User: My target is small ribosomal subunit protein bS6 from the Parcubacteria group. How does the starting minibinder sit on it?

Target: MDDETKLYEIGYLLLPMLSEESVPAEMEAIRGIVEKQGGVIESAEVPKSRPLAYPISKKIANKRQEFTQAYFGFIQFKVISEVVPSIKSEIEKLDNILRMMLVETVKVVPVVRRIPTPQIDTELKPESVKDVSKESKTVEPLTSEQIDKEVEGLIAEVL

Starting binder: SRYIWVPVTVINKKDYEIYATAFMDVDDEQDAAMLVNYLRLRYGISERVADELYRYLLEVLEENQ

Co-folded model of the target and the binder:
């Protein structure tokens, strides 16, 4: 039941008005927070300016601003799980963070899996499927030939 | 604080499937946007997959009513 070291990743966005010259210092501040808490950096990348697929807003100087561009970086590290909330909290306090997210990453696992299709209902045993999954009601219309082709395409894109 | 586990499975084109479970605080559209932006920028999911995932996340948020 004790904490074990796990692999985490933080993806983060920095405000786009930062000069490119100041970006490495922001990365180093984030790295410092992780290392101070005993984290071991496995991978990191200097943030680069990137367009955003979806706007992200932040309140700055009492005004909400929307951003469609930001510096994107990530930092992947191993640490005992109990300090992760503290690491997250400290990074979130940095003034130039537009937004961030924390994920727990696992090593690649060779698995055989079924294909999750978000808009298709898999009615293999429809005892209570209709109540459980509202988005899945269209599986039956697909022909057997198209199931393999559409599913393979959606696996690569949906997942 | 409220956390919603949003299982996100990312399939690379390599010989293995990569599973990543995002554990994030998804309270609103901004959280969903951040997750999808991250998957686009970090793992290169297609625009079509990103759009479908985004719509799904918004539906999940509404179903928490």
């Amino acid at each position: 039941m004790d904490d074990e070291t796990k692999l985490y990743e933080i993806g983060y966005l920095l405000l786009p008005m930062l000069s490119e010259e100041s970006v490495p210092a922001e990365m180093e501040a984030i790295r410092g927070i992780v290392e101070k808490q005993g984290g071991v950096i496995e991978s990191a990348e200097v943030p680069k300016s990137r367009p955003l697929a979806y706007p992200i807003s932040k309140k700055i100087a009492n005004k909400r601003q929307e951003f469609t561009q930001a510096y994107f970086g990530f930092i992947q590290f191993k640490v005992i799980s109990e300090v992760v909330p503290s690491i997250k909290s400290e990074i979130e306090k940095l003034d130039n963070i537009l937004r961030m997210m924390l994920v727990e990453t696992v090593k690649v696992v060779p698995v055989v899996r079924r294909i999750p299709t978000p808009q298709i209902d898999t009615e293999l045993k429809p005892e209570s499927v209709k109540d459980v999954s509202k988005e899945s009601k269209t599986v039956e219309p697909l022909t057997s030939e198209q199931i393999d082709k559409e599913v393979e395409g959606l696996i690569a894109e949906v997942l | 604080s409220r956390y919603i586990w949003v299982p996100v499975t990312v399939i690379n084109k390599k010989d293995y499937e990569i599973y990543a479970t995002a554990f994030m605080d998804v309270d609103d559209e901004q959280d969903a946007a951040m997750l999808v932006n991250y998957l686009r920028l970090r793992y290169g999911i297609s625009e079509r997959v990103a759009d479908e995932l985004y719509r799904y996340l918004l539906e999940v948020l509404e179903e928490n009513q």

Model: Its first helix lies across the target's strands. Binder M34 rests against target L13 and R99 to M101, while binder Y38, L41 and R42 surround target F72. Binder D31 and R42 form salt bridges with target R99 and E9, respectively. Each verdict on binding is a prediction from a modeled interface; neither structures nor outcomes are measured.

User: What does L35→K/N37→E do?

Model: L35 touches target M101; N37 touches target L52 and hydrogen-bonds to the backbone of target A53 and Y54. Computed binding goes down, so the start remains the parent sequence. K35 still meets M101, but E37 bonds only to A53, and binder D31 loses its salt bridge. Charges may suit these largely nonpolar patches poorly.

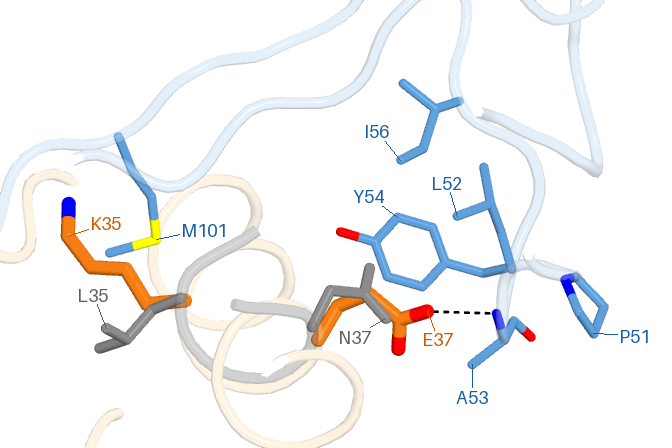
L35→K/N37→E, with old side chains gray, new ones orange, and target residues, including A53, Y54 and M101, blue. In every panel, a dashed line is a polar contact in that particular model; a bond that most other predictions lack is treated as absent in the text.

User: And V10→L/V49→T?

Model: Neither valine has a steady target partner. Predicted binding is unchanged, and the parent sequence stays. The replacements also lack partners, which probably explains it.

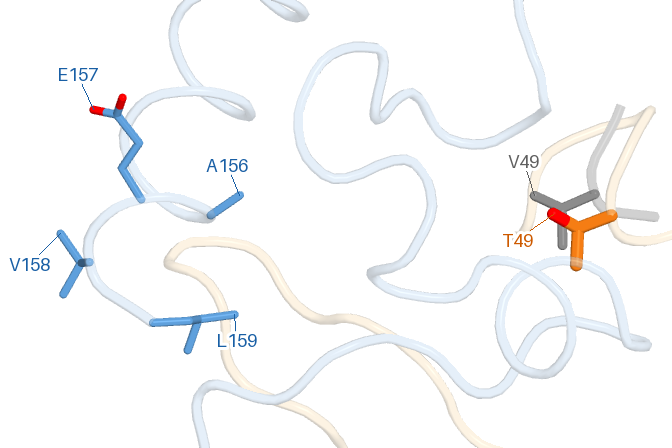
V49→T with target A156 to L159.

User: What about P7→R/T21→I?

Model: Neither residue consistently touches the target. This mutant is a predicted gain and becomes the parent sequence. The binder shifts, with R7 grazing target S128, D131 and L154, and I21 grazing target E104 and T105. Such faint contacts don't explain the gain.

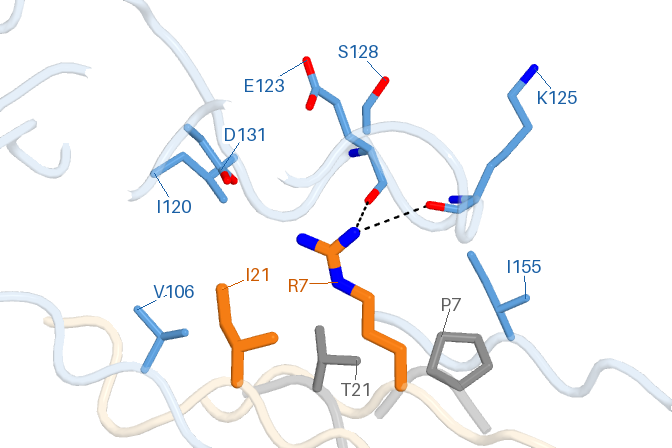
P7→R/T21→I with target V106, S128 and D131, the old binder overlaid on the new pose.

User: How does A20→M/D28→L/L41→V/R48→H fare?

Model: A20 brushes target T105 and V106, D28 pairs with target R99, L41 lies against target R50 and F72, and R48 is free. It is a poorer predicted binder and is dropped. M20 gains a backbone bond to target E104 and V41 reaches target F74, but L28 has no partner and binder R42 leaves F72. The lost salt bridge and altered helix packing may outweigh the additions.

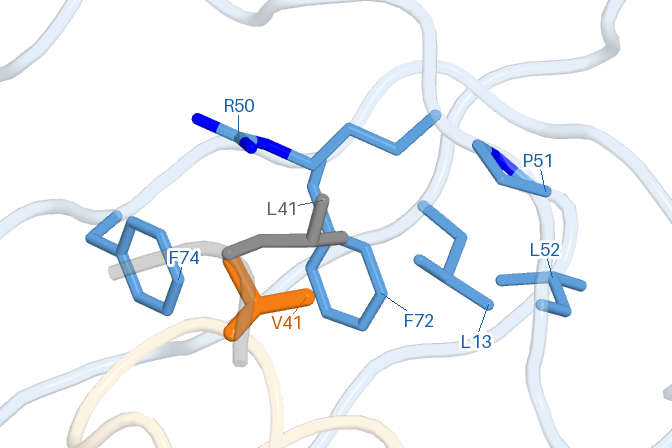
L41→V with target R50, F72 and F74.

User: R2→K/I21→T/M24→A/Y54→R?

Model: R2 skims target L159, and I21 target E104 and T105; M24 meets target M101, and binder Y54 the target's own Y54. Computed binding holds level, so nothing carries forward. A24 and R54 keep those partners, and T21 bonds to target V106 through the backbone, perhaps offsetting binder I18's lost contact with target V108.

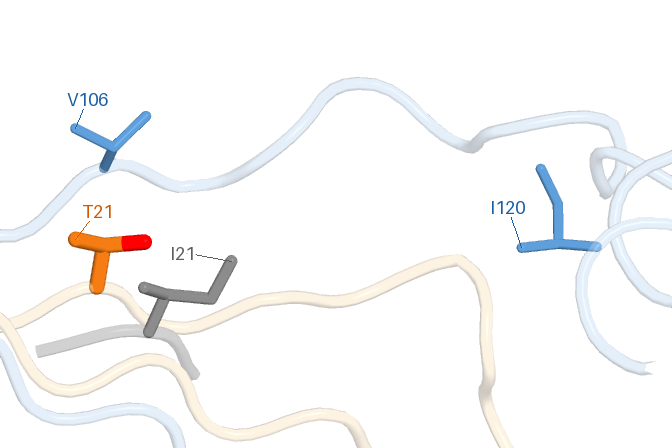
I21→T with target V106 and I120.

User: What happens with N12→W/Y16→N?

Model: N12 has no partner, while Y16 leans on target L142. The prediction is a tie, leaving the parent sequence in place. Neither new residue holds the target, suggesting that Y16's contact is dispensable.

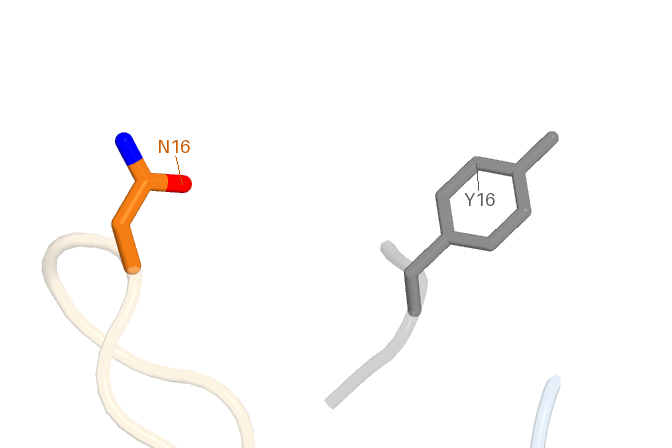
Y16→N, the old binder overlaid on the new pose, with no target residue near enough to draw.

User: And I11→N/K14→W?

Model: Both positions lack steady contacts. Predicted binding stays about the same, and the swaps are left behind. Neither replacement engages the target, so the tryptophan's bulk probably goes unused.

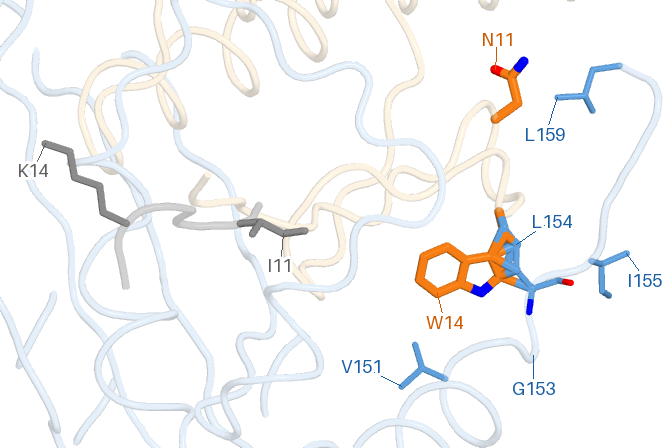
I11→N/K14→W with target V151, G153 and L154, the old binder overlaid on the new pose.

User: What about W5→R/A22→E/R40→Y/Y56→F?

Model: All four touch the target lightly: W5 at I155, A22 at V103 and E104, R40 at A53, and Y56 at A156. The mutant is predicted to bind more tightly and becomes the parent sequence. R5 and E22 form backbone bonds with target L159 and E104, respectively, despite the glutamates' like charges. Y40 rests on target A53, F56 on target V158, and binder R7 bonds to the backbone of target E157. Strand pairing with the target's tail plausibly helps, though no single swap can be credited.

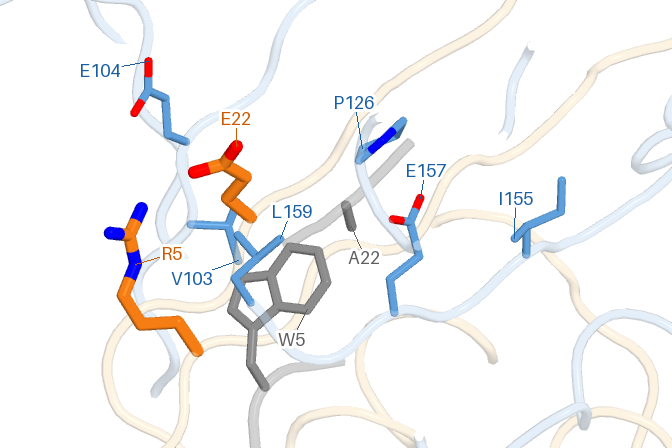
W5→R/A22→E with target E104, E157 and L159.

User: How about M34→Y/Y54→H?

Model: M34 nestles among target L13 and R99 to M101; binder Y54 meets target Y54. The result is a predicted loss, so the parent sequence stands. H54 keeps its partner and Y34 adds a hydrogen bond to target G11, but binder L35, N37 and Y38 each lose some packing. The rigid ring at 34 may disturb its neighbors.

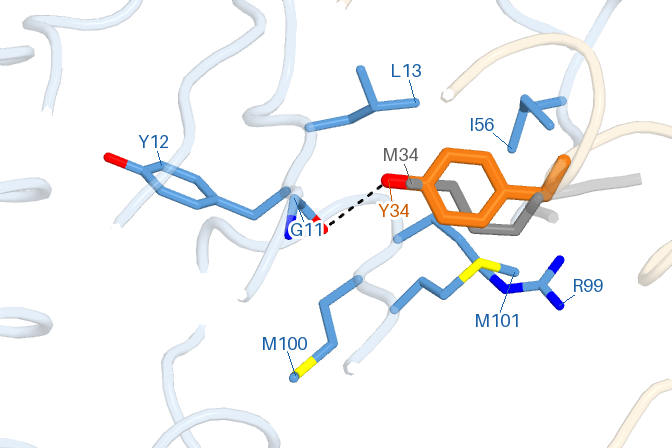
M34→Y with target G11, L13 and M101.

User: V6→Q/R7→Y/I11→H/Q30→Y?

Model: V6 grazes target E157, which R7 holds by backbone bond and salt bridge. I11 bonds to the target backbone at E152 and G153, and Q30 at S57. This mutant is inferior by the score and is discarded. Y7 has no steady partner, the other replacements make only glancing contact, and binder R5 releases target L159. A loosened tail is a possible cause.

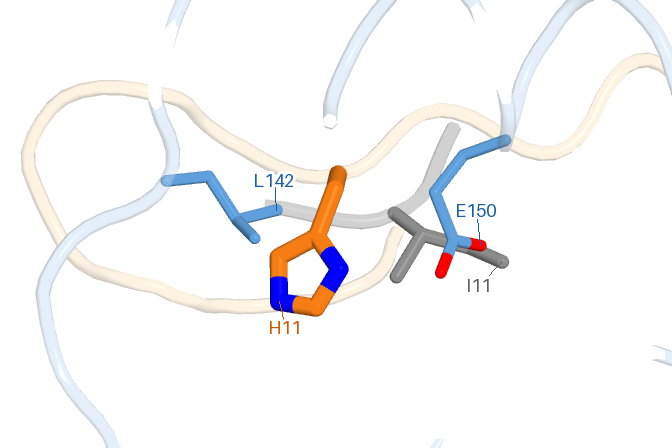
I11→H with target L142 and E150, the old binder overlaid on the new pose.

User: What does V10→L/Y19→L/E22→A/F56→Y do?

Model: On the target, V10 touches V151, Y19 touches T105 and K107, E22 holds E104 and L159, and F56 meets V158. Computed binding hardly moves; the parent sequence is retained. Both leucines reach V151, and Y56 keeps V158. Position 22 loses its backbone bond to E104, but binder F23 takes it over, which may compensate.

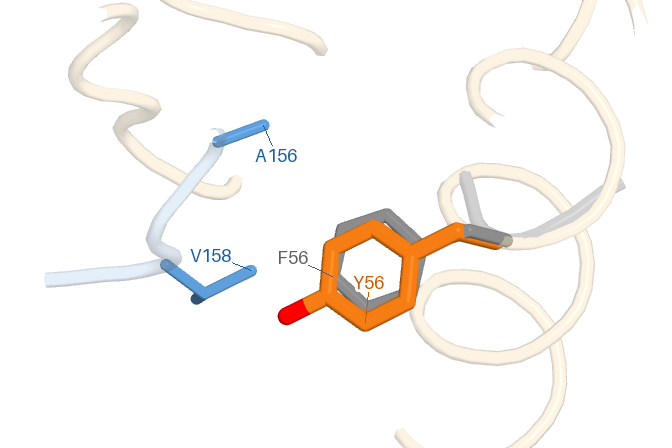
F56→Y with target A156 and V158, the old binder overlaid on the new pose.

User: And N12→G/Y43→V/S46→L/L53→Y?

Model: Each only skims the target: N12 at E150, Y43 at T105, E150 and V151, S46 at Q146, and L53 at A156. It is predicted to bind more weakly and is set aside. Only Y53 finds a partner, target L154, while binder R5 and R7 lose their backbone bonds to the tail. The effect may be indirect, through the binder's shape.

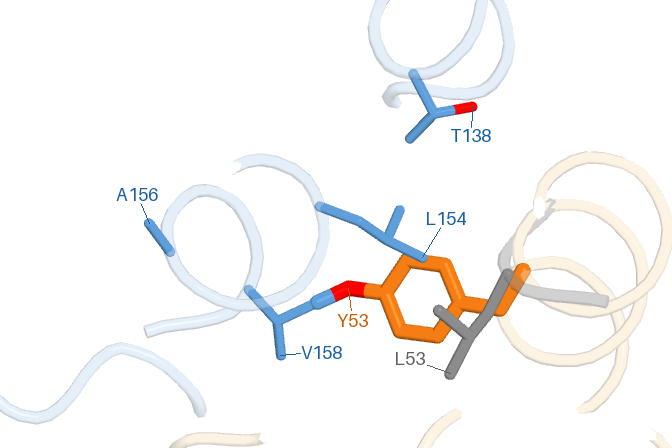
L53→Y with target L154, A156 and V158.

User: F56→Y/E59→Q?

Model: F56 sits against target V158, and E59 is free. Predicted binding is similar, so neither swap is kept. Y56 brushes target A156 and V158 while Q59 stays free, suggesting tolerance for these modest changes.

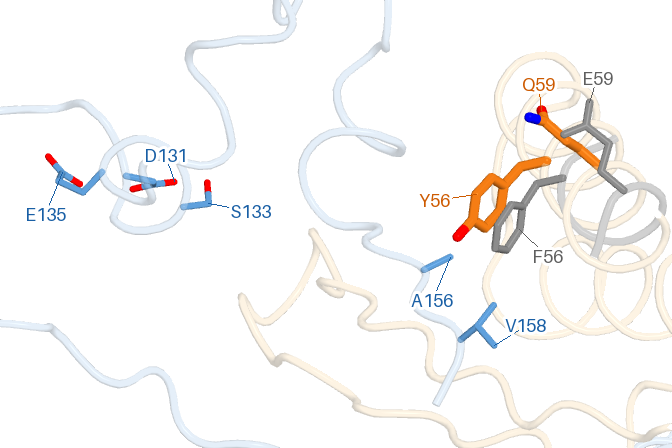
F56→Y/E59→Q with target E135, A156 and V158.

User: What about L41→H/R48→P/D51→A/F56→R?

Model: L41 contacts target R50 and F72, R48 grazes target Q146, D51 hydrogen-bonds to target Y54, and F56 contacts target V158. The two designs are comparable by the score, and the parent sequence stays. H41 keeps its partners and bonds to the backbone of target P51, while R56 forms a salt bridge with target E152. These may offset the tail backbone bonds lost at binder R5 and R7.

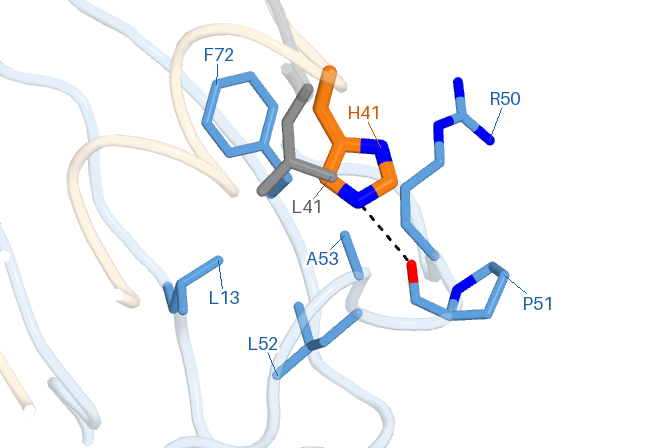
L41→H with target R50, P51 and F72.

User: How does R5→Y/R7→P/Y16→E/I21→T do?

Model: R5 and R7 bond to target L159 and E157, Y16 brushes target P110, and I21 rests on target V103. Computed binding goes down, and the mutant is dropped. T21 keeps V103, but the other three have no steady contact, and binder T9 loses its bond to target I155. Proline lacks a backbone NH, so it could disrupt strand pairing, though its effect isn't isolated.

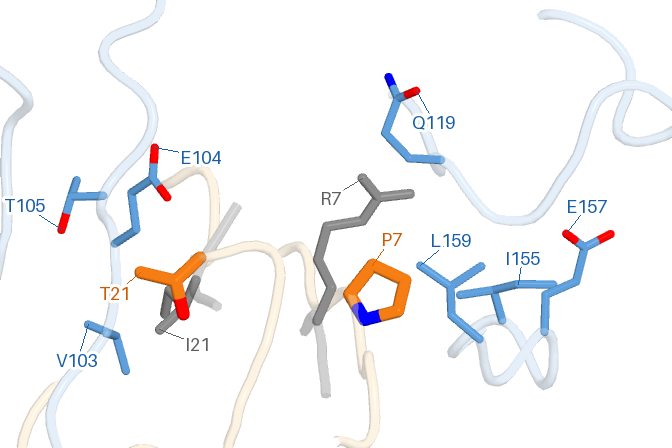
R7→P/I21→T with target V103, E157 and L159.

User: And E17→R/F56→Y?

Model: E17 forms a salt bridge with target K107, and F56 touches target V158. There is no clear predicted change, so the parent sequence holds. R17 skims target V108 to V111, and Y56 moves onto target A156. New backbone bonds from binder Y16 and I18 to target V111 and V109 may make up for the bridge.

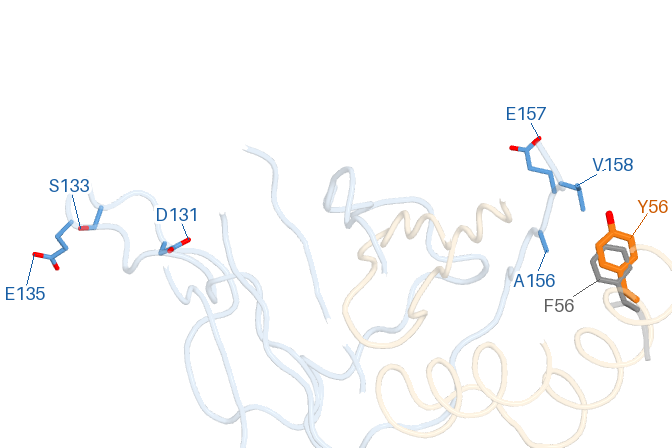
F56→Y with target A156, E157 and V158.

User: Which design is best overall?

Model: The best predicted binder carries W5→R/P7→R/T21→I/A22→E/R40→Y/Y56→F. It is superior to the start by the score, and its interface is modeled with confidence.

Final binder: SRYIRVRVTVINKKDYEIYAIEFMDVDDEQDAAMLVNYLYLRYGISERVADELYRFLLEVLEENQ

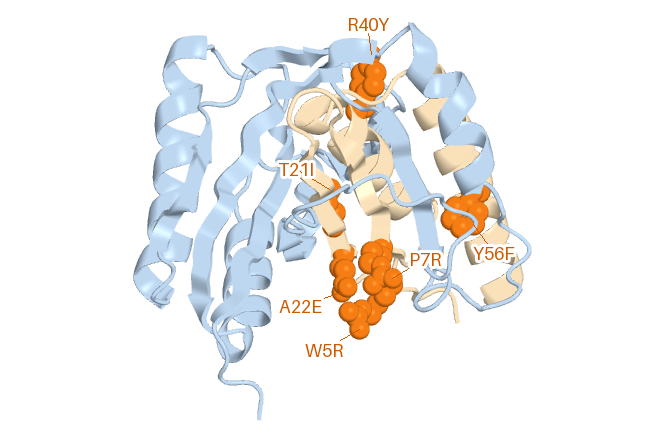
The final complex, with the target pale blue, the binder pale orange, and side chains that differ from the start as orange spheres.

User: So what does this target want from a binder?

Model: The predictions favor a first helix with a nonpolar center and polar anchors: flexible M34 against target L13 and M101, Y38 and L41 around target F72, N37 bonding to the target's loop backbone, and D31 and R42 opposite target R99 and E9.

They also favor backbone pairing, with binder positions 5 to 11 along target E152 to L159, and positions 18 to 22 along target E104 to V108. Arginine at binder 7 complements target E157, while position 56 appears to accept phenylalanine, tyrosine or arginine.

They disfavor mutants with charges at binder 35 and 37, tyrosine at 34, or proline or tyrosine at 7. Every swap comes in combination with others, so these single-position preferences remain inferences.